# A nanobody against a DUF1651 protein from Vulcanococcus

A tryptophan on a loop of the target, a DUF1651 domain-containing protein from Vulcanococcus sp., reaches in among the framework residues of the starting nanobody (VHH). The nanobody's CDR3 lies along a neighbouring strand and helix. All structures here are models, so every effect on binding is a prediction rather than a measurement.

Target sequence: MRKQAWIQDPKTASTARFHWDPKSWSQVPWYFVDSGRPLTGAPPLLKTRRHMRRNDARKLWLALKERGWRPVKPQWGADVDP

Starting nanobody: QVQLVESGGGSVQAGGSLRLSCAASGNTYSLIFMGWFRQGPGKEREGVASIDTRSGSTYYTDSVKGRFTISQDNAKNTIYLQMNSLKPEDTAMYFCAGLALRGYLGGVPYSTIYWGRGTQVTVSS

Backbone model:
């Protein structure tokens, strides 16, 4: 999985950002999974940050793709946290 | 919902030993991993050691292997870091951290991380 990746529901614009925390334990790495929705002409609606182990983050990514979510380009700034 | 309190820090000469403790309170059954990070002056925080609280499996960063040992006492909800053969480069603020299971999203578990306030370890040459 790339350093960060974005996936979005085309029906609702609900968005999840997956990004590795480089400050996690190296043998027990975790990812931030940030949920939100971009808004036209306004700051994004940021909801939650969750922590997931690498394999769990991968499972969620695949499950979202199966539900029709599609990978997208970054939807808000990389330094903006929920 | 989880509080972590470190103790056991202090000053020691190179080659000496210290034992850190981290006591957890609150919803401790949710903790799936616990461990230690450290941060030296002007440096970024780095992982030192961790333990899977259910299996007992341990992990260490390379610079401390063979010198540091992480362990747990589940009856006391406490983890320990035994630090032997201490070097000046081990000087840092040591933080206890816990990865707590919070729930499931689409059948996939997710967590949050809790941090202690830290305990200072100073190793003089």
């Amino acid at each position: 999985m790339r350093k960060q990746a974005w996936i979005q529901d085309p029906k609702t614009a609900s968005t999840a950002r997956f990004h590795w925390d480089p400050k996690s334990w190296s043998q027990v790495p975790w990812y931030f999974v940030d949920s939100g929705r971009p808004l036209t002409g306004a700051p994004p609606l940021l909801k939650t940050r969750r922590h997931m182990r690498r394999n769990d983050a991968r499972k969620l990514w695949l499950a979202l793709k199966e539900r029709g979510w599609r990978p997208v380009k970054p939807q808000w700034g990389a330094d903006v946290d929920p | 919902q989880v509080q972590l309190v470190e103790s056991g820090g202090g000053s020691v000469q190179a080659g000496g030993s210290l034992r850190l403790s981290c006591a957890a309170s609150g919803n401790t059954y949710s903790l799936i991993f616990m461990g230690w990070f450290r941060q030296g002056p002007g440096k970024e925080r780095e992982g030192v050691a961790s333990i899977d609280t259910r299996s007992g499996s341990t992990y260490y960063t390379d610079s401390v292997k063979g010198r540091f040992t992480i362990s747990q006492d589940n009856a006391k909800n406490t983890i320990y870091l035994q630090m032997n053969s201490l070097k000046p480069e081990d000087t840092a603020m040591y933080f206890c951290a816990g990865l707590a299971l919070r729930g499931y999203l689409g059948g996939v578990p997710y967590s949050t991380i809790y941090w202690g306030r830290g305990t200072q370890v100073t190793v003089s040459s």

Numbering runs sequentially along each chain and follows no antibody scheme. The loop tryptophan is target Trp25. Every replacement is in the nanobody, and each mutant is made from and compared with the working design, the best one so far.

## The target's strands and loop

With F33A and I113E, predicted affinity falls sharply. In the starting design, Phe33 of CDR1 rests on target Val28 and Arg53, and Ile113 of CDR3 on target Trp30 and His51. The mutant has no reliable docked arrangement. Removing a ring and putting a charge against aromatic side chains could both be costly, but their effects cannot be separated.

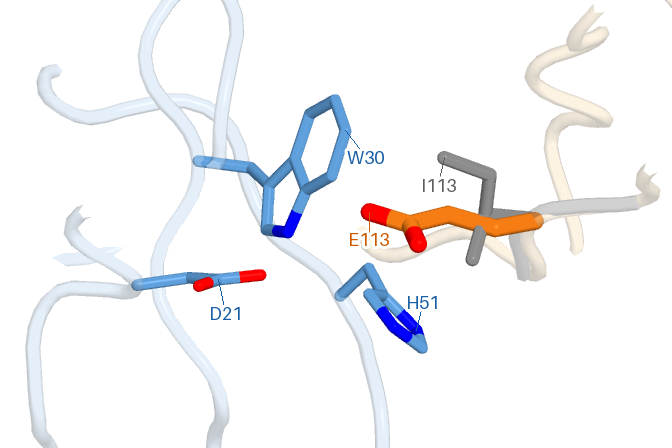
I113E near target Asp21, Trp30 and His51, laid onto the earlier pose, with the old side chain gray, the new one orange and target residues blue. Here and below, any dashes link polar atoms that lie close in one sampled model; the discussion ignores those that don't recur across predictions.

Y59F, L99P and Y110K together are predicted to impair binding severely. Beforehand, Tyr59 of CDR2 lies against target Gln27 and Val28, Leu99 of CDR3 grazes target His51 and Arg53, and Tyr110 covers target Arg50 and Met52. Afterwards the complex cannot be modelled with confidence. Proline may distort CDR3, and lysine may be repelled by Arg50.

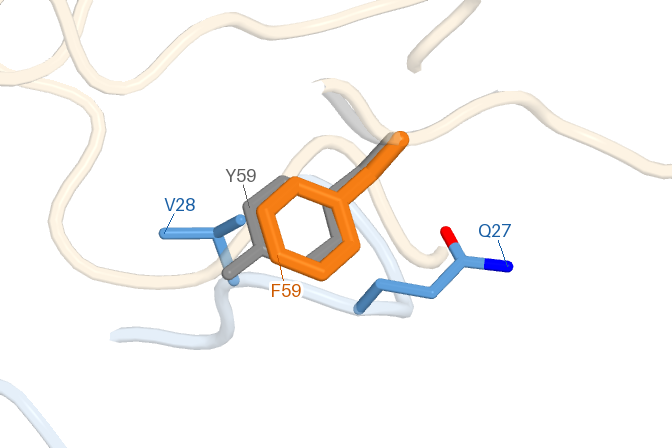
Y59F, overlaid on the earlier pose, with target Gln27 and Val28.

## CDR3 along the helix and strand

For G106L, the predicted effect is strongly positive. Gly106 in CDR3 makes no lasting contact, whereas leucine settles against Leu60, Ala63, Leu64 and Arg67 on the target helix. Three nonpolar side chains and the aliphatic stem of an arginine suit a leucine, so the gain probably comes from burying this patch. G106L enters the working design.

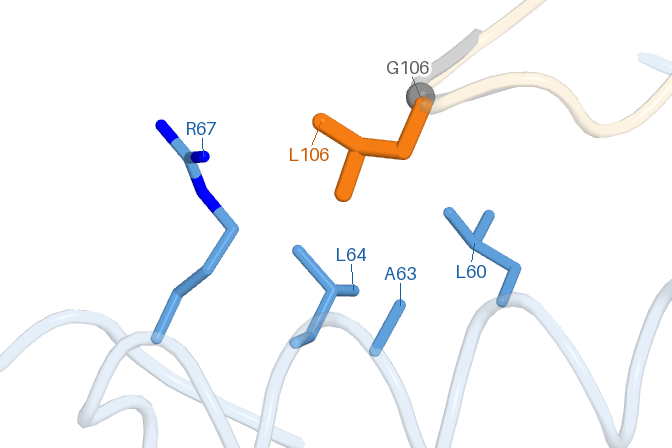
G106L with target Leu60, Ala63, Leu64 and Arg67.

Y110E, S111Y and I113E give much lower predicted affinity. In the working design, this stretch of CDR3 follows a target strand: Tyr110 lies on Arg50 and Met52, Ser111 hydrogen-bonds backbone to backbone with His51, and Ile113 touches the same histidine. The mutant finds no dependable pose. The target's nearby arginines might seem to invite glutamates, but the lost nonpolar packing may matter more.

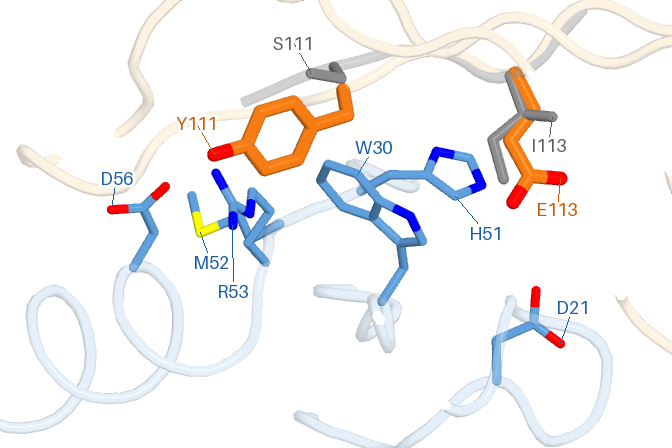
S111Y and I113E on the earlier pose, with target Asp21, Trp30, His51, Met52, Arg53 and Asp56.

## The tryptophan loop and the near end of the helix

The mutant carrying S50Y and P109N is inferior by the score. Ser50 of CDR2 sits against target Trp25; tyrosine keeps that contact, reaches target Val28 and Gln27, and hydrogen-bonds to the latter's backbone. However, nanobody Trp36 and Ala49 lose their backbone hydrogen bonds to Trp25, and Tyr59 leaves Val28. In CDR3, Pro109 packs against target Asp56, while asparagine only brushes Asp56 and Met52. The new ring may displace the target loop, or losing proline may loosen CDR3.

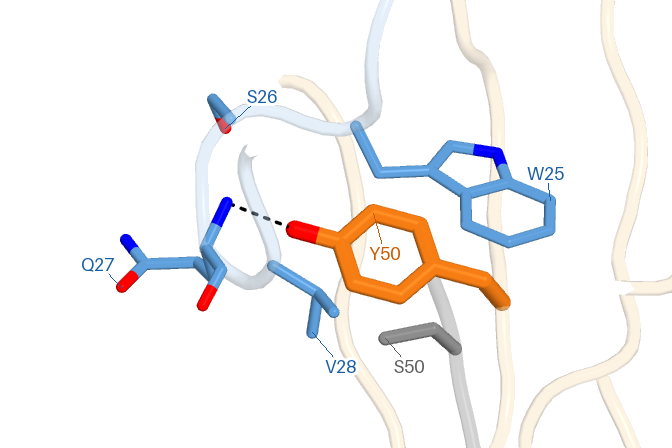
S50Y with target Trp25, Ser26, Gln27 and Val28.

Predicted affinity is lower with F33A, L105I and I113D. Ala33 touches target Trp25 in place of Val28 and Arg53, and Asp113 barely reaches target His51, where isoleucine packs. Ile105 in CDR3 keeps leucine's contacts with target Arg50 and Leu60. Both backbone hydrogen bonds to Trp25 disappear, and nanobody Tyr59 shifts from target Val28 to Ser26. Positions 33 and 113 are the likelier sources of the loss.

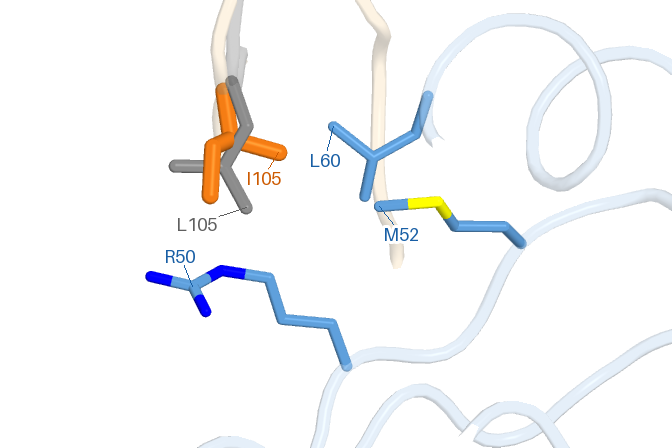
L105I with target Arg50, Met52 and Leu60.

L105V alone leaves predicted affinity essentially unchanged. The shorter valine gives up target Arg50 but still meets Leu60, suggesting that the arginine contact is dispensable here. The working design keeps leucine.

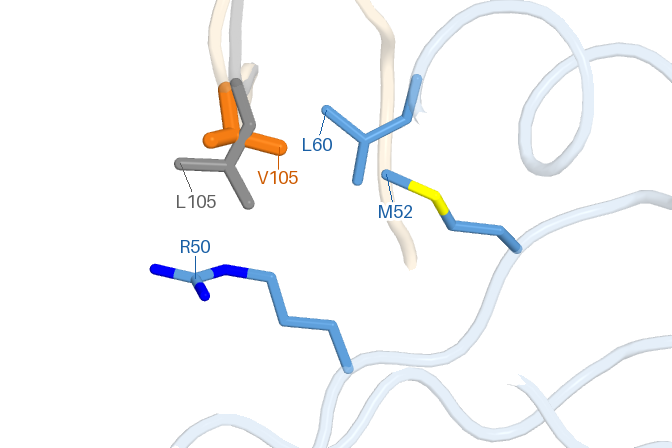
L105V beside target Arg50, Met52 and Leu60.

## Around the two tryptophans and the histidine

S30N, L99F and I113T have a strongly negative predicted effect. Neither serine nor asparagine at position 30 of CDR1 holds a target contact. Leu99 lies on target Trp25 and Trp30 in the working design, and phenylalanine does likewise. Thr113 swaps packing on target His51 for a hydrogen bond, while nanobody Ser111 loses one of its bonds to His51 and Tyr59 leaves target Gln27. These modest shifts do not clearly explain so large a drop.

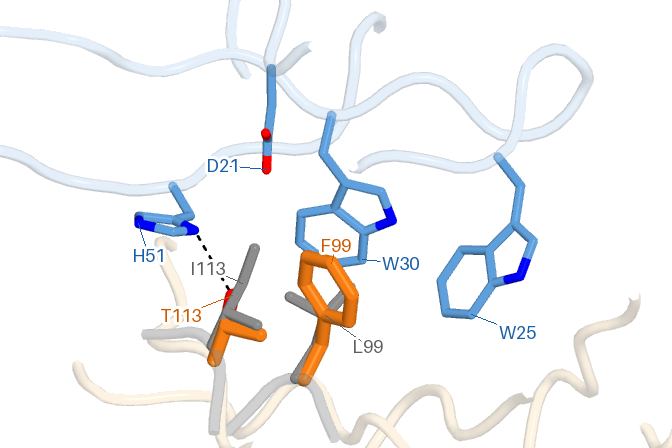
L99F and I113T with target Asp21, Trp25, Trp30 and His51.

With S111Y by itself, predicted affinity holds about level. Tyrosine preserves the hydrogen bonds to target His51, as expected for bonds involving the backbone, and adds packing on target Arg53. Elsewhere, nanobody Tyr59 loses target Val28. Serine stays, and the earlier loss with Y110E, S111Y and I113E now points toward the glutamates.

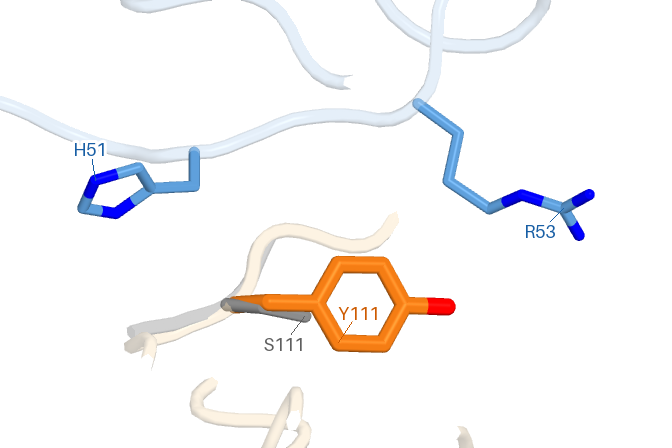
S111Y with target His51 and Arg53.

A97M is predicted to impair binding. Ala97, at the base of CDR3, touches target Trp25, but methionine lies against Trp30 instead. Nanobody Trp36 and Ala49 lose their bonds to Trp25, Phe37 loses target Ser24, and nanobody Arg45 comes close to the like-charged target Lys23. The longer side chain seems to push the tryptophan loop out of its seat.

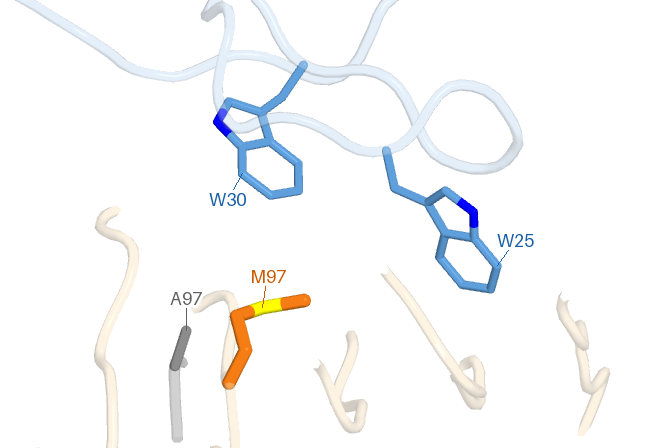
A97M with target Trp25 and Trp30.

## CDR1 and the helix patch

Predicted affinity falls steeply with G35S, L99K and L106Y. Gly35 of CDR1 grazes target Trp25, while serine makes no steady contact. Lys99 keeps target Trp30 but loses Trp25, and Tyr106 keeps target Leu64 and Arg67 but loses Leu60 and Ala63. Nanobody Phe33, Trp36 and Phe37 also lose contacts with target Arg53, Trp25 and Ser24, respectively. More polar side chains may fit these nonpolar surfaces poorly, though no single replacement can be blamed.

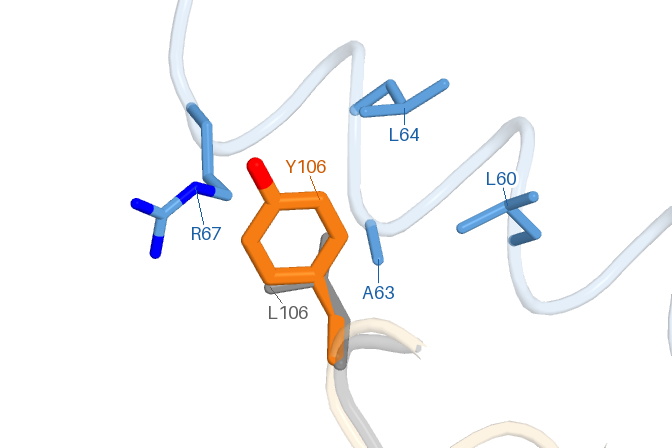
L106Y with target Leu60, Ala63, Leu64 and Arg67.

The combination of F33A, L105I and L106G is far inferior by the score. It removes the ring that lies on target Val28 and Arg53, reshapes the side chain on Arg50 and Leu60, and strips the leucine from the helix patch. No convincing complex emerges. Undoing G106L plausibly accounts for much of this, given that replacement's effect alone.

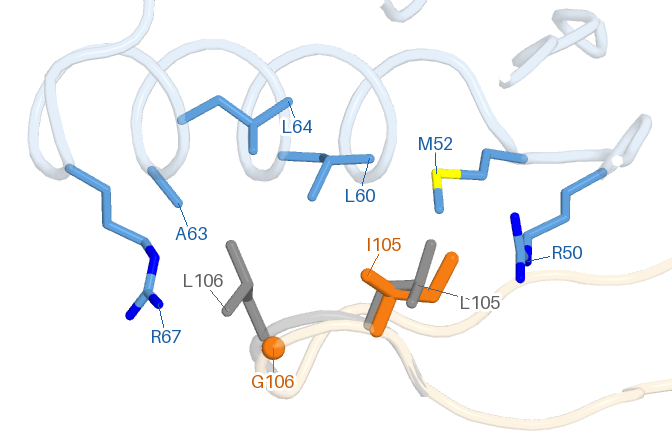
L106G and L105I, placed on the earlier pose, with target Arg50, Met52, Leu60, Ala63, Leu64 and Arg67.

## CDR3 and the strand face

With L99M and L105V, predicted affinity rises. Met99 trades leucine's contact with target Trp25 for one with Arg53 while keeping Trp30, and nanobody Trp115 now packs on Trp30 too. Val105 again retains only target Leu60. Since L105V alone is neutral on the same background, methionine is the likely source of the gain, perhaps because its flexible, uncharged chain adapts to this surface. Both replacements join the working design.

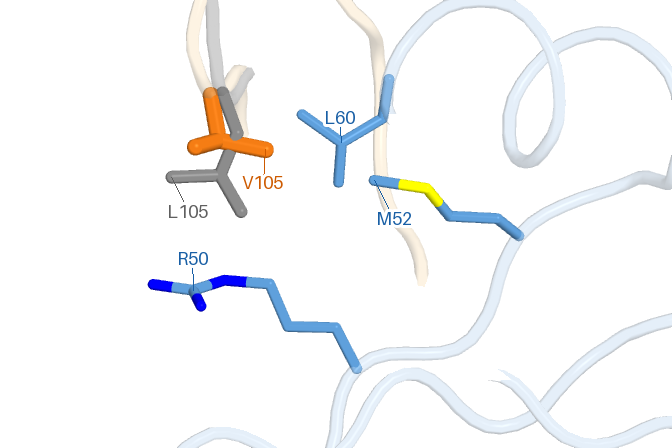
L105V, here part of a double mutant, with target Arg50, Met52 and Leu60.

The predicted effect of Y110T is negative. Threonine still touches target Arg50 and Met52, but nanobody Ser111 loses a hydrogen bond to target His51. A broad ring probably covers those two long side chains better and may steady the adjacent backbone.

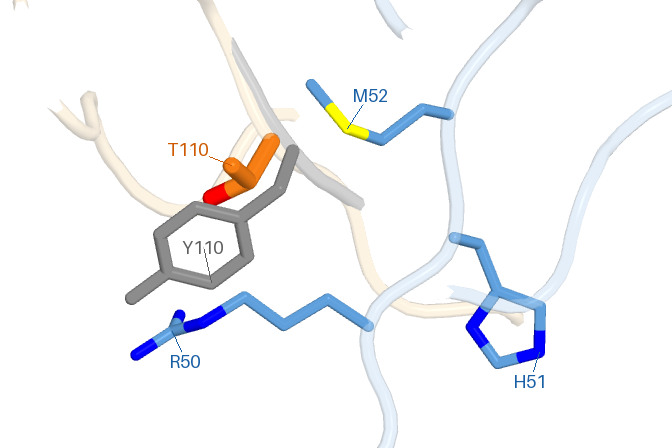
Y110T with target Arg50, His51 and Met52.

Y110W with I113T makes no appreciable difference to predicted affinity. Trp110 covers target Arg50 and Met52 as tyrosine does, and Thr113 exchanges packing on target Trp30 and His51 for a hydrogen bond to His51. Nanobody Phe33 gains both target tryptophans, and nanobody Asp52 forms a salt bridge with target Arg53. Against this, Phe37 loses target Trp30, Met99 loses Arg53, and Ser111 loses a bond to His51. Gains and losses may cancel, and neither replacement is kept.

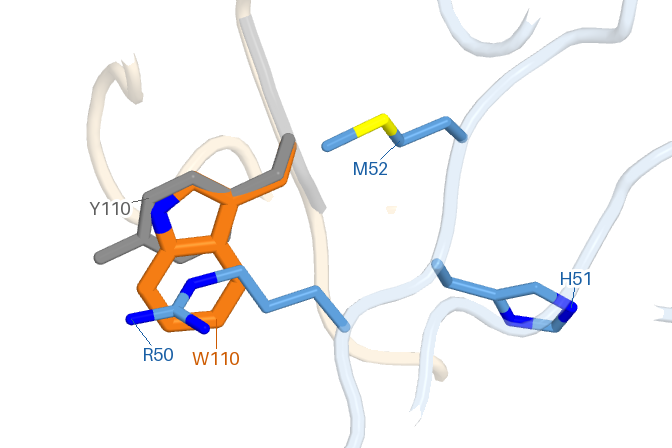
Y110W with target Arg50, His51 and Met52.

## CDR1 and CDR3 beside the target's aromatic residues

Predicted affinity stays about the same with G35L. Glycine only skims target Trp25, whereas leucine packs on Trp30. Nanobody Trp36, Ala49 and Ser50 all lose their contacts with Trp25, while Tyr59 gains one. Losing the two backbone hydrogen bonds is therefore not always costly, perhaps because new packing can compensate. Gly35 remains.

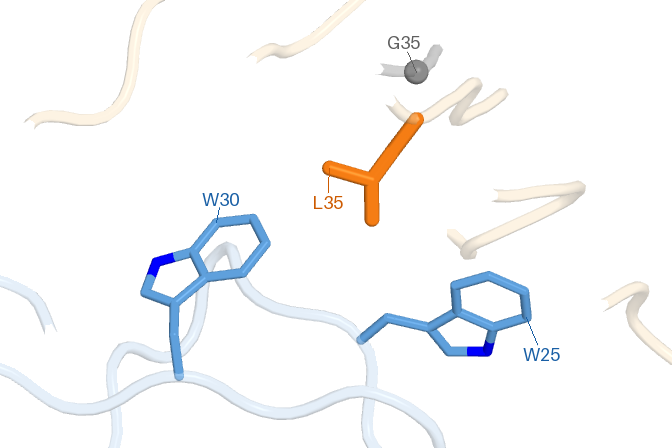
G35L with target Trp25 and Trp30.

I113H lowers predicted affinity. Histidine both packs against and hydrogen-bonds to target His51, but lacks isoleucine's contact with Trp30. Nanobody Trp115 also loses Trp30 and Met99 loses target Arg53, although Phe37 gains target Lys23. The polar bond apparently does not repay the disturbed nonpolar cluster.

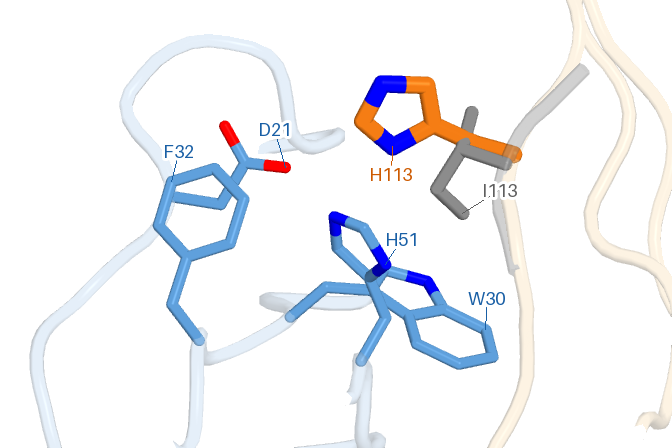
I113H with target Asp21, Trp30, Phe32 and His51.

I32L, M34L and S111I together are predicted to improve binding. In CDR1, position 32 has no steady contact before or after, and position 34 still only grazes target Trp25. Ile111 keeps the backbone-to-backbone bond with target His51, drops serine's other bond, and adds packing on His51 and Met52. Nanobody Met99 also picks up Trp25. The packing at 111 is a plausible cause, but the CDR1 replacements could act indirectly. All three pass into the working design.

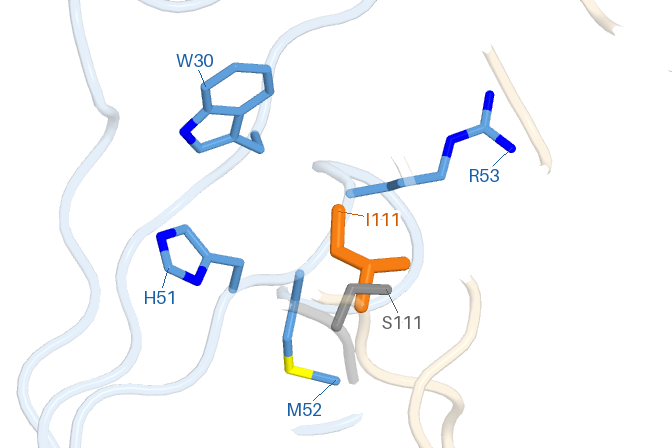
S111I with target Trp30, His51, Met52 and Arg53.

For I111W, predicted affinity is much lower. Tryptophan retains the backbone bond and packing with target His51 but exchanges Met52 for Arg53. Tyrosine also reaches Arg53 and is no worse than serine, so that contact alone is unlikely to be the problem. Lost Met52 packing and the bulkier double ring may contribute, though the contacts do not fully explain the size of the fall. Ile111 stays.

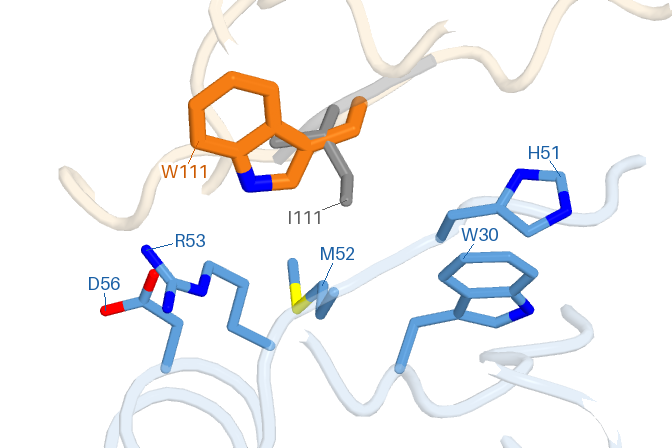
I111W with target Trp30, His51, Met52, Arg53 and Asp56.

## The assembled interface

The best design overall carries I32L, M34L, L99M, L105V, G106L and S111I. Its predicted affinity is much higher than that of the starting nanobody, and its interface is modelled with confidence.

Final nanobody: QVQLVESGGGSVQAGGSLRLSCAASGNTYSLLFLGWFRQGPGKEREGVASIDTRSGSTYYTDSVKGRFTISQDNAKNTIYLQMNSLKPEDTAMYFCAGMALRGYVLGVPYITIYWGRGTQVTVSS

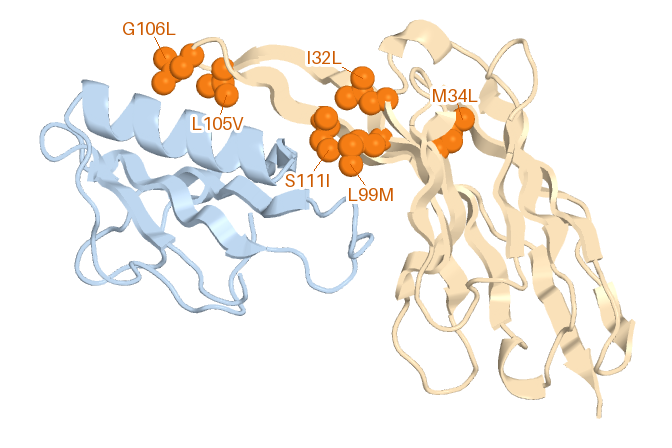
The whole final complex, with the target pale blue, the nanobody pale orange and the side chains that differ from the start as orange spheres.

## What this target wants from a binder

On the target helix, the predictions favor nonpolar cover. Leucine at nanobody position 106, against target Leu60, Leu64 and Arg67, gives the largest gain. Valine suffices at 105, and Val108 and Pro109 complete the contact toward target Asp56.

Along the strands, they favor a backbone hydrogen bond from position 111 to target His51, flanked by hydrophobic side chains: an aromatic at 110 over target Arg50 and Met52, isoleucine at 111 and 113, and methionine at 99 against target Trp30 and Arg53. Phe33 is worth keeping, although it is only ever replaced alongside other residues.

At the loop, they favor leaving room for target Trp25, with small Ala97 and Ser50 beside Phe37 and the backbone of Trp36 and Ala49. Nanobody Tyr59 and Tyr60 hold the adjoining target Gln27.

The predictions disfavor methionine at 97, threonine at 110, tryptophan at 111 and histidine at 113. Charged residues at 99, 110 or 113 are also best avoided, with the caution that they appear only in combined mutants. Across this site, well-fitted nonpolar packing is predicted to serve better than added polar contacts.